# Mutating a nanobody against a putative sigma factor regulator

The nanobody covers a mostly helical surface on its target, a putative regulator of a sigma factor from Actinomycetes. Two helical stretches and a neighboring loop present alanines, leucines, a tryptophan and a proline, interspersed with polar and acidic side chains.

Target sequence: MVSTEAVADPFVHPALFYRDDEDYLAGTLPFVLDGLRAAEPVAVAVPGANLRLLRTALGRDGERVRFLDMAEAGRNPGRIIPTVLRDFADRHPGGRVRIIGEPVWAGRTAAEYGPCVQHEALINLAFTGRAVTILCPYDTGGLDTDALADAWLTHPVVIEDGR

Starting nanobody: EVQLVESGGGLVQPGGSLRLSCAASGVDISNRSFGWFRQAPGKGREFVATHEIYSTIGRTNYADSVKGRFTISRDNAGNSVYLQMNSLRAEDTAVYYCLFHNFYSDPDEDGRRYWGQGTQVTVSS

Predicted complex (target, then binder):
């Protein structure tokens, strides 16, 4: 059998490239529901419109999910890792934790963008060896070529068009 | 001053091979992720291959359309990156761009992207 390099680091950091609400839900709903089914803690920190979309789609299942609006929780990009991501993961030390984190969206200012992409790269170091899965959505319709290229450079796996 | 010098593009028949090079000066590539992207006429720029270094194991990723045919590599001593393209097809025709980015630099230093100016690859009988 071929090498098991994936087992060497339990941290998983995929990007989800989505074009519209259908792609967004196709990638995010199974991620959340699979986590809930496996009794894994789930957090969702995404901008308000996508937060409402996913919360509505989850219905009562959303009662078991921690939701944060990234436009609020991530106003200072430098605090996303400690106050959103690590705080949630550290509260659940007994197993795998699932997080959807969307810190990069078309509404970010140029001044905010640099720190945001730095944090996407730093996540890979901050969570090395941790049983954490962080799925990072990127809006291919709203983000420019540079932002999407940066996503490819900071994520080992990219899921396109919902799958 | 950063300079990226791309070479190795050209005209090649289907099934042929090319090796693209991107030599960097004014920046040390040893601690940077890099990638190759391409843009066909009338289309947006698309991912070809990347090597990210932000995890302890580093990862190389290829677009599904090029897996098994293209290989990226890095020569830190020569401050260069390469794209070996085998079994070329007409659909591989595009301008190919190399990319470097240092995401760990101080935000006040403006963690800059460096794109090459592109090299044309044309696959035609």
């Amino acid at each position: 059998m071929v090498s098991t390099e994936a087992v060497a680091d339990p941290f998983v950091h995929p990007a989800l490239f989505y074009r519209d609400d259908e792609d967004y839900l196709a990638g995010t709903l199974p991620f959340v529901l699979d986590g809930l089914r496996a009794a894994e803690p789930v957090a969702v920190a995404v901008p308000g419109a996508n937060l409402r979309l996913l919360r509505t789609a989850l219905g009562r299942d959303g009662e078991r999910v921690r939701f944060l609006d990234m436009a609020e929780a991530g106003r200072n990009p430098g605090r996303i890792i400690p106050t959103v991501l690590r705080d949630f993961a550290d509260r659940h030390p007994g197993g795998r934790v699932r997080i959807i984190g969307e810190p990069v969206w078309a509404g970010r200012t140029a001044a905010e963008y640099g720190p945001c992409v730095q944090h996407e790269a730093l996540i890979n170091l901050a969570f090395t060896g941790r049983a954490v899965t962080i799925l990072c959505p990127y809006d291919t319709g709203g983000l420019d070529t540079d932002a999407l290229a940066d996503a490819w450079l900071t994520h080992p796996v990219v899921i396109e068009d919902g799958r | 001053e950063v300079q990226l010098v791309e070479s190795g593009g050209g005209l090649v028949q289907p099934g042929g091979s090319l090796r693209l090079s991107c030599a960097a000066s004014g920046v040390d590539i040893s601690n940077r992720s890099f990638g190759w992207f391409r843009q066909a006429p009338g289309k947006g720029r698309e991912f070809v291959a990347t090597h990210e270094i932000y995890s302890t194991i580093g990862r190389t990723n290829y677009a599904d359309s090029v897996k098994g045919r293209f290989t990226i590599s890095r020569d830190n001593a020569g401050n260069s990156v390469y794209l070996q393209m085998n079994s070329l097809r007409a659909e591989d025709t595009a301008v190919y761009y190399c990319l470097f980015h240092n995401f760990y630099s101080d935000p006040d230093e403006d963690g800059r992207r460096y794109w090459g100016q592109g090299t044309q690859v044309t696959v035609s009988s």

All structures and effects described here are computed predictions, untested by experiment. Numbering is sequential along each chain, with no antibody scheme, and residues belong to the binder unless labelled as the target's.

At the start, framework residues Phe37 and Phe47 lie against target Trp152. In the CDR2 loop, Tyr54 meets target Ala121, Asn124 and Thr154. In CDR3, Phe103 spans both helices, Tyr104 covers target Leu122 and Leu125, and Arg113 forms salt bridges with target Asp146 and Asp150. Each mutant is made from and compared with the best design so far, called the working design.

## Tyr54Glu + Phe103Arg + Ser105Val

Are these mutations predicted to disrupt association with the target?

Result: Yes, modelled association suffers, and the starting design stays.

The mutant has no reliable pose, so its contacts are unknown. Charges replace two interface rings, including the one on target Val117, Ala121, Leu153 and Thr154. Burying charge on that largely nonpolar patch is probably costly, though the CDR3 mutation Ser105Val may contribute.

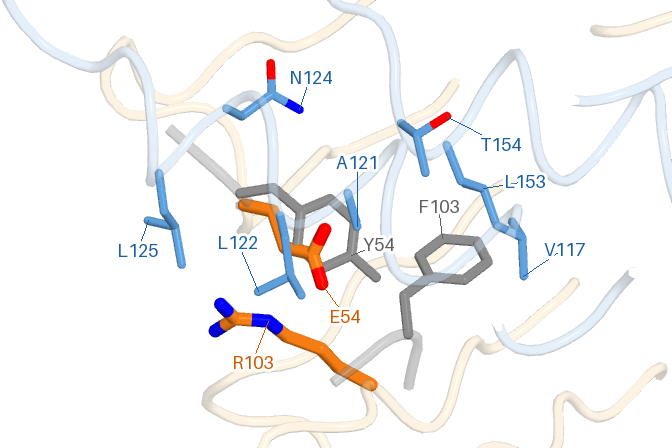
Phe103Arg and Tyr54Glu on the earlier pose near target Ala121, Asn124 and Leu153, with old side chains gray, new ones orange and target residues blue. These views use one predicted model apiece and draw its polar contacts as dashes; some don't hold up in repeat predictions, and the text doesn't count them.

## Glu52Gln + Phe103Met

Is this mutant expected to bind more tightly than the working design?

Result: Yes, far more tightly by prediction, and it becomes the working design.

In CDR2, Glu52 only grazes the target, whereas Gln52 hydrogen-bonds to the backbone of target Trp152 and His155. An amide can donate hydrogen bonds that a carboxylate cannot, which may explain the gain, although neither mutation is tested alone. Met103 keeps the ring's packing partners but loses a backbone hydrogen bond to target Gln118.

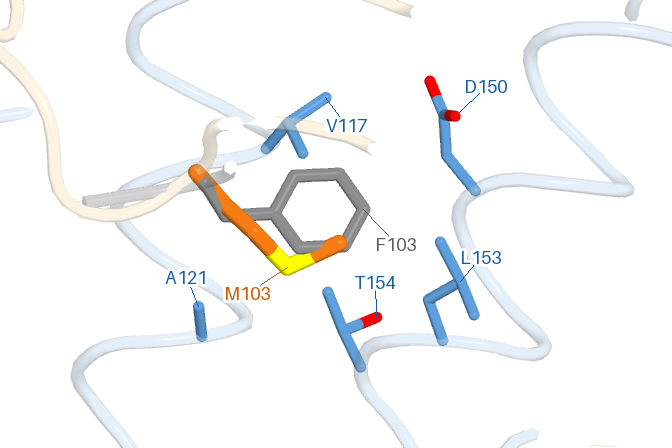
Phe103Met beside target Val117, Ala121, Leu153 and Thr154.

## Gly58Arg + Arg59Tyr + Asp110Tyr

Is this mutant a poorer predicted binder than the working design?

Result: No, it is computed to be about equivalent, and it is not kept.

Tyr110 in CDR3 gains packing on target Gly114 and Gln118 and a hydrogen bond to the latter. In CDR2, Tyr59 touches target Pro156 as arginine does, while Arg58 finds no lasting partner. Packing lost by Tyr54 and Ser55 may offset the additions.

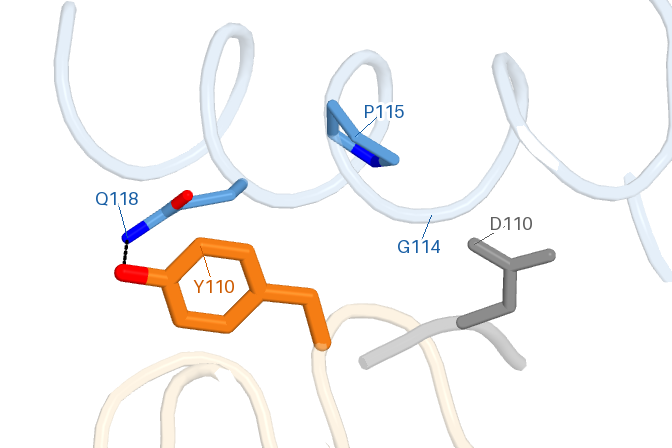
Asp110Tyr near target Gly114, Pro115 and Gln118, with the old binder laid onto the new pose.

## Tyr54Phe

By the best estimate, does this mutation strengthen, weaken or preserve binding?

Result: It strengthens predicted binding and joins the working design.

Without its hydroxyl, the CDR2 ring keeps target Asn124 and Pro156 and adds target Thr154. Nearby, Thr50 gains target Leu153, while Ser55 leaves target Thr128. A plain ring probably settles better here, with no polar tip to accommodate.

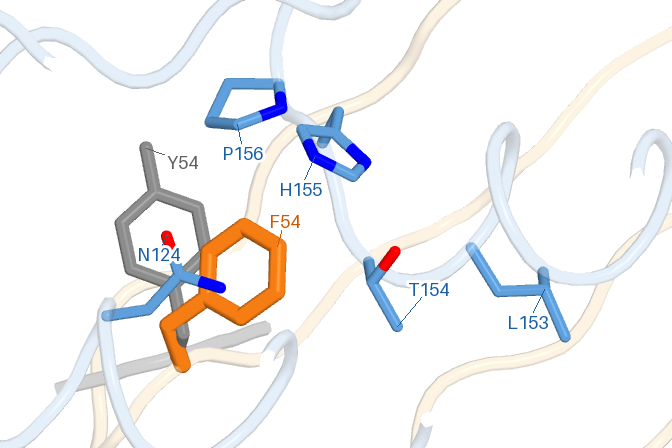
Tyr54Phe among target Asn124, Thr154 and Pro156.

## His101Met

Would this mutation help or hurt the modelled interaction?

Result: It is predicted to hurt, so His101 stays.

Both side chains reach from CDR3 to target Val117 and Asp150, and methionine also touches target Leu153, so the contacts do not explain the loss. Polar histidine may simply be a better neighbor for the aspartate.

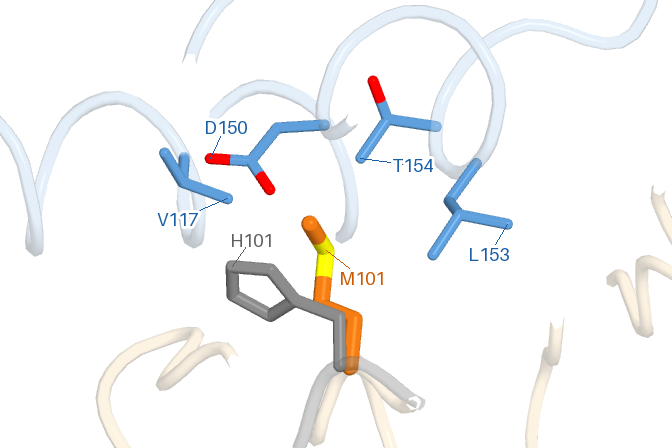
His101Met beside target Val117, Asp150 and Leu153.

## Phe54Met + Ser55Ala + Arg113Met

Does this combination disrupt the computed association?

Result: Yes, predicted association is severely disrupted, and the mutant is dropped.

Met113 lies against target Asp146 and Asp150 but cannot form arginine's salt bridges. Met54 loses target Pro156, while Ala55 gains target Leu125. The added nonpolar contact seems a poor exchange for the charge pairing and the ring.

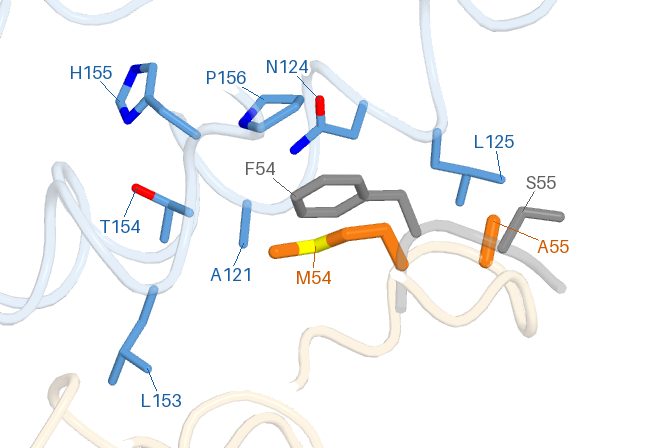
Phe54Met and Ser55Ala near target Asn124, Leu125, Thr154 and Pro156.

## Gly58Tyr + Arg112Tyr + Arg113Gly

Is this mutant predicted to bind more tightly than the working design?

Result: No, much less tightly in the model, and it is set aside.

No dependable pose emerges. Gly58 and Arg112 have little or no contact to lose, so removal of the Arg113 salt bridges is the likeliest cause. Glycine may also loosen CDR3.

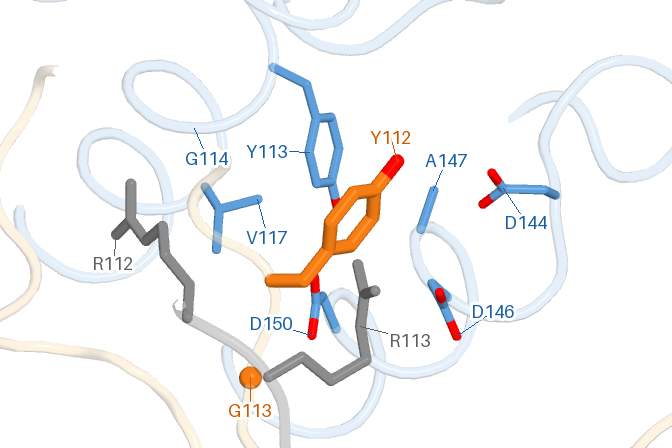
Arg112Tyr and Arg113Gly near target Val117, Asp146 and Asp150.

## Ser33Val + Gly35Ala + Ser105Thr

Is this mutant expected to be a poorer binder than the working design?

Result: Yes, a far poorer one by prediction, and nothing is carried forward.

In the working design, Ser33 and Gly35 of CDR1 skim target Leu153, and Ser105 skims target Gln118. Each replacement adds bulk, perhaps where there is little room, but the mutant's placement is too uncertain to tell.

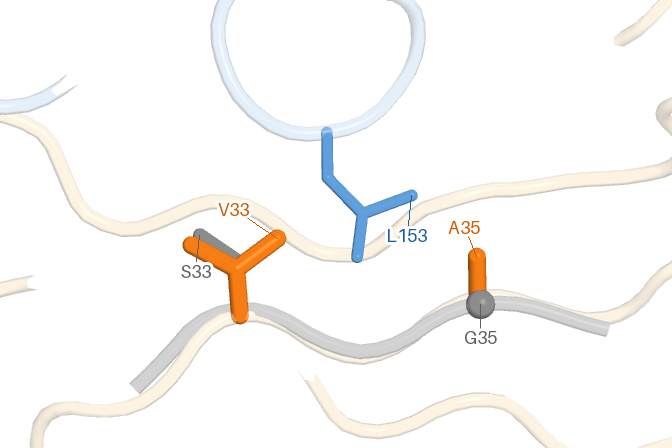
Ser33Val and Gly35Ala beside target Leu153.

## Thr50Tyr + Leu99Ile + Tyr104Met

Are these mutations estimated to strengthen, weaken or preserve binding?

Result: They weaken it greatly, by this estimate, and are discarded.

Before mutation, Thr50 in CDR2 and Leu99 in CDR3 both meet target Leu153, and Tyr104 covers target Ala121, Leu122 and Leu125. The mutant cannot be placed with confidence. A large ring at 50 and altered branching at 99 could spoil the fit, as could losing the flat face at 104.

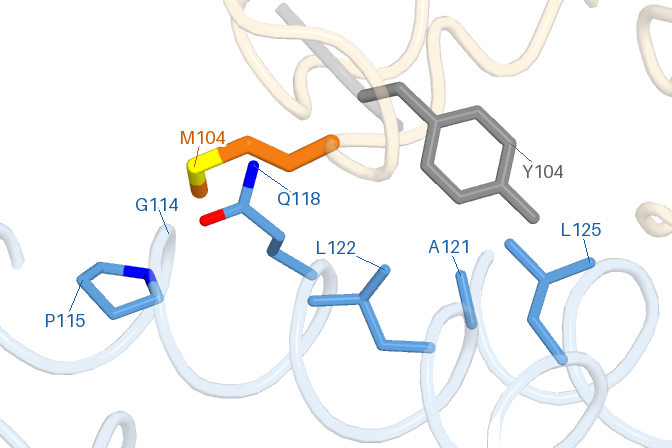
Tyr104Met laid onto the earlier pose, near target Ala121, Leu122 and Leu125.

## Gly111Pro

Would this mutation help or hurt the predicted interaction?

Result: Neither, really. Computed binding is about the same, and the working design keeps glycine.

Gly111 in CDR3 has no stable target contact, whereas proline rests on target Gly114 and Gln118. Proline also restricts the backbone, but neither feature brings a clear benefit in this setting.

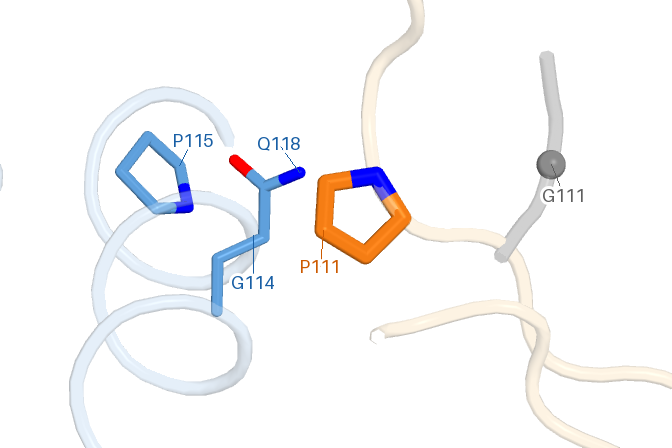
Gly111Pro near target Gly114, Pro115 and Gln118, with the old binder laid onto the new pose.

## Phe54Trp + Tyr104Phe

Does this pair disrupt association in the model?

Result: Yes, association is predicted to weaken, and the pair is not kept.

Trp54 holds target Asn124 and Thr154 but loses target Pro156, while Phe104 keeps tyrosine's packing partners. The larger ring may fit less well at 54, or the hydroxyl at 104 may matter.

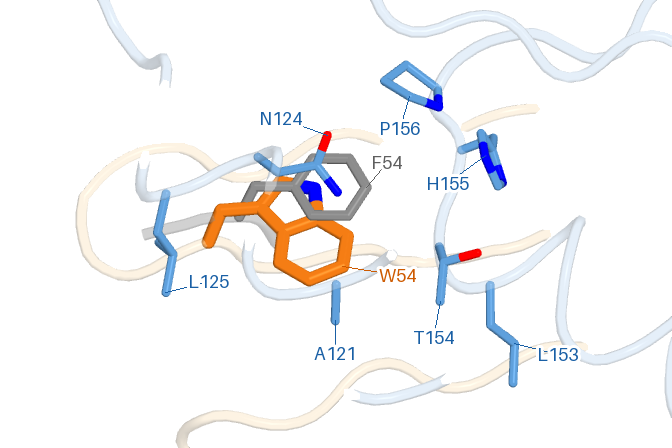
Phe54Trp among target Asn124, Thr154 and Pro156.

## Phe54Asn + His101Ser + Tyr104Trp

Does this mutant bind more tightly than the working design, as modelled?

Result: No, it is expected to bind far less tightly and is dropped.

Asn54 and Ser101 only brush the target, giving up the packing of the rings they replace. Trp104 covers the same residues as tyrosine. The two smaller side chains probably leave the interface underfilled.

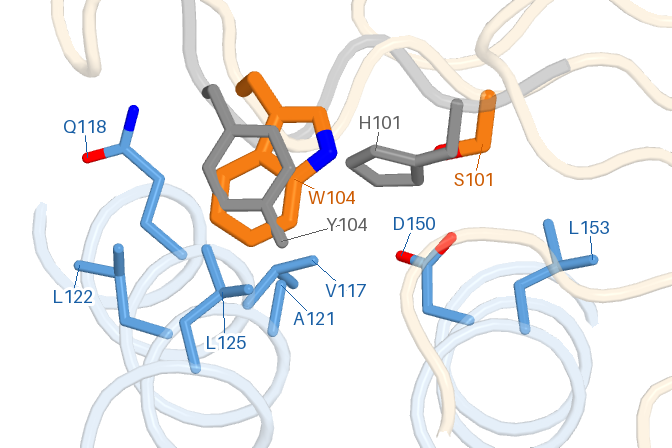
Tyr104Trp and His101Ser near target Val117, Leu122, Leu125 and Asp150.

## Thr50Met + His51Leu + His101Lys

Is this mutant computed to be a poorer binder than the working design?

Result: Yes, its predicted binding is much poorer, and the working design stands.

Lys101 touches target Asp150 without forming a salt bridge and loses target Val117, while Leu99 loses target Ala149. Met50 keeps threonine's partners, and position 51 has no lasting contact either way. Lost packing or an internal disturbance of CDR2 could be responsible.

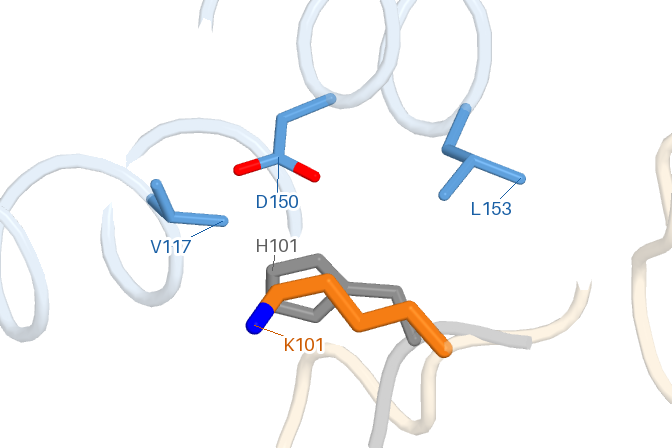
His101Lys beside target Val117, Asp150 and Leu153.

## Ile57Phe + Arg112Leu + Arg113Tyr

What is the best estimate here: stronger, weaker or preserved binding?

Result: Much weaker, by this estimate, so none of the mutations is retained.

The mutant has no trustworthy pose. Of the replaced residues, only Arg113 steadily engages the target, and tyrosine cannot supply its positive charge. This again suggests that target Asp146 and Asp150 favor a charged partner.

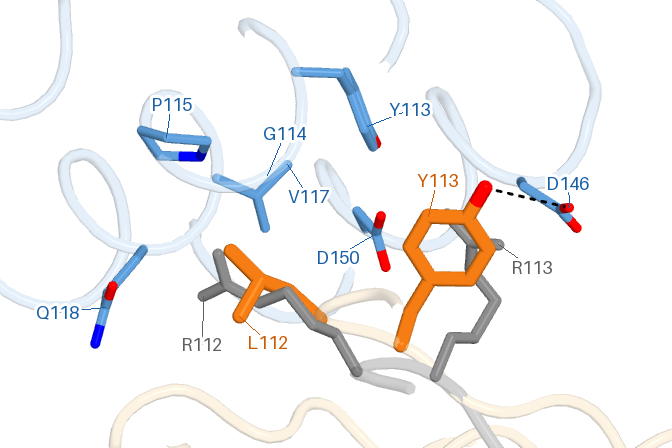
Binder mutations Arg113Tyr and Arg112Leu near target Gly114, Asp146 and Asp150.

## Leu99Ile + His101Asn + Pro107Tyr

Would these mutations help or hurt the computed interaction?

Result: They are predicted to hurt badly and are left behind.

The pose shifts with these CDR3 changes. Tyr107 newly reaches target Tyr113 and Val117 and hydrogen-bonds to target Asp150. However, Ile99 loses target Ala149, Asn101 trades histidine's partners for target Leu153, and Thr50 and Tyr104 each lose some packing. The new contacts apparently cannot repay the disturbed fit.

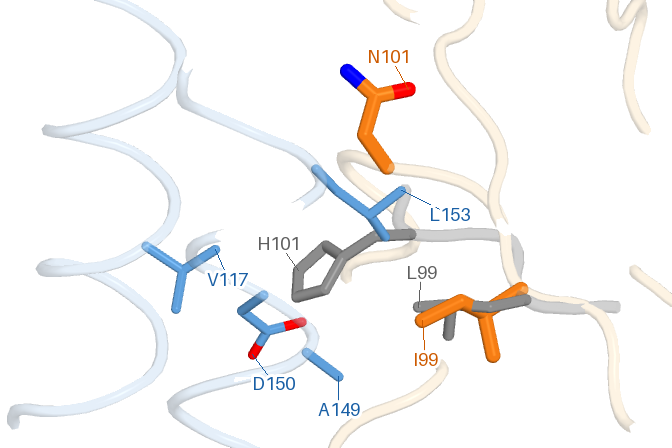
His101Asn and Leu99Ile near target Val117, Ala149, Asp150 and Leu153.

## Phe54Val + Ser55Tyr + Arg112Glu

Is this combination expected to disrupt association?

Result: Yes, modelled association falls sharply, and the working design is unchanged.

In a shifted pose, Val54 meets target Ala121 and Leu122 instead of target Asn124, Thr154 and Pro156. Tyr55 also lands on target Leu122, and position 112 remains without a partner. The smaller side chain at 54 may fail to anchor CDR2, though the other mutations could share the blame.

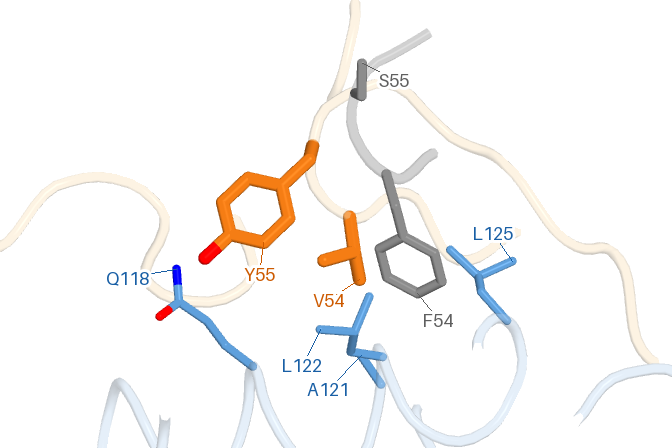
Phe54Val and Ser55Tyr near target Ala121, Leu122 and Leu125, with the old binder laid onto the new pose.

## Gly35Ile + Leu99Trp + Met103Phe

Is tighter binding predicted for this mutant than for the working design?

Result: No, far looser binding is predicted, and it is discarded.

The model finds no convincing placement. All three original residues lie at or near target Leu153. Phenylalanine at 103 already fits in the starting design, so crowding from the much larger side chains at 35 and 99 is the more plausible cause.

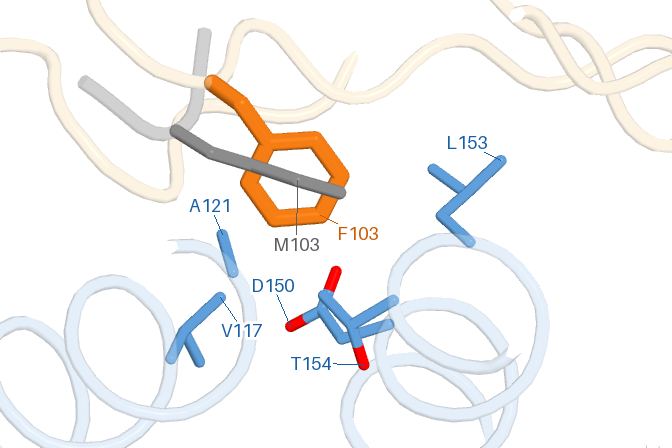
Met103Phe beside target Val117, Ala121, Leu153 and Thr154.

## Met103Phe + Asp110Ser + Gly111Pro

Is this mutant a poorer binder than the working design in the model?

Result: No, it is a better predicted binder and becomes the working design.

Phe103 keeps methionine's partners, adds target Val117 and restores the backbone hydrogen bond to target Gln118. Pro111 rests on target Gly114 and Gln118, while position 110 has no steady contact before or after. Since Gly111Pro alone makes little difference, the ring may drive the gain, but Ser110 or a joint effect on the loop could also matter.

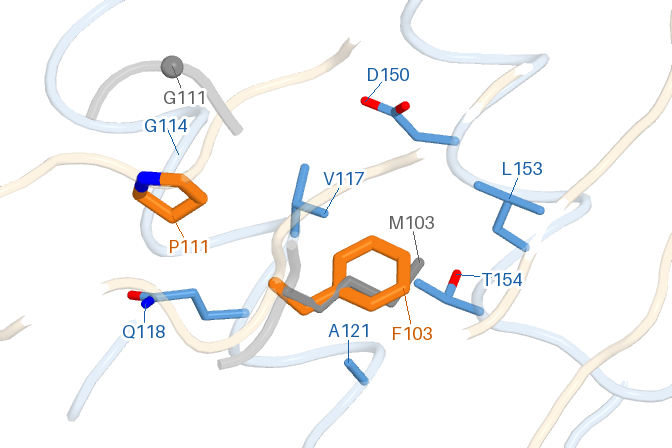
Met103Phe and Gly111Pro near target Gly114, Val117, Gln118 and Leu153.

## Glu52Gln + Tyr54Phe + Asp110Ser + Gly111Pro in the final design

The best design overall carries these four mutations, with position 103 back at its original phenylalanine. It is predicted to bind far better than the start, and its modelled interface is moderately confident.

Final sequence: EVQLVESGGGLVQPGGSLRLSCAASGVDISNRSFGWFRQAPGKGREFVATHQIFSTIGRTNYADSVKGRFTISRDNAGNSVYLQMNSLRAEDTAVYYCLFHNFYSDPDESPRRYWGQGTQVTVSS

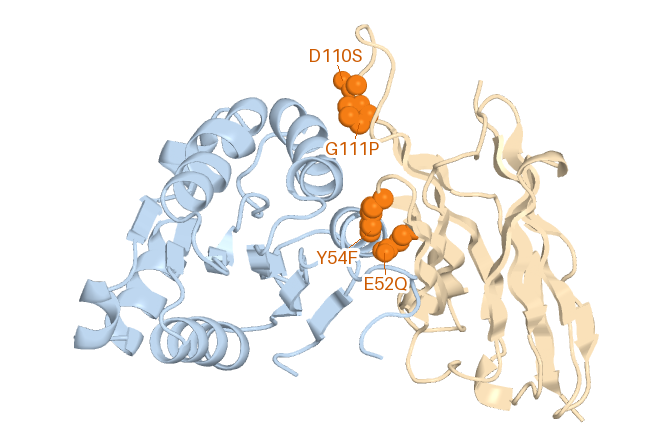
The final complex, with the target pale blue, the binder pale orange and side chains that differ from the start as orange spheres.

## What this target wants from a binder

The predictions favor closely fitted, mostly nonpolar packing. Phe103 spans target Val117, Ala121, Leu153 and Thr154, Tyr104 covers the neighboring leucines, and Phe37, Phe47 and Thr50 gather around target Trp152. Single mutations give the clearest preferences: phenylalanine over tyrosine at 54, and histidine over methionine at 101.

Around that core, they favor specific polar partners: an amide at 52 for the backbone of target Trp152 and His155, and arginine at 113 for target Asp146 and Asp150. Arg59 and Asn61 add hydrogen bonds to the backbone of target Pro156, and Trp115 adds one to target Asp146. Positions 110 and 111 appear more tolerant of change.

The predictions argue against replacing Arg113, His101 or Phe54, putting charge at 103, or adding bulk at 35, 50 and 99 near target Leu153, although most of this evidence comes from combined mutations. Extra contacts alone do not ensure better predicted binding, so a new side chain should suit both the space and the chemistry it meets.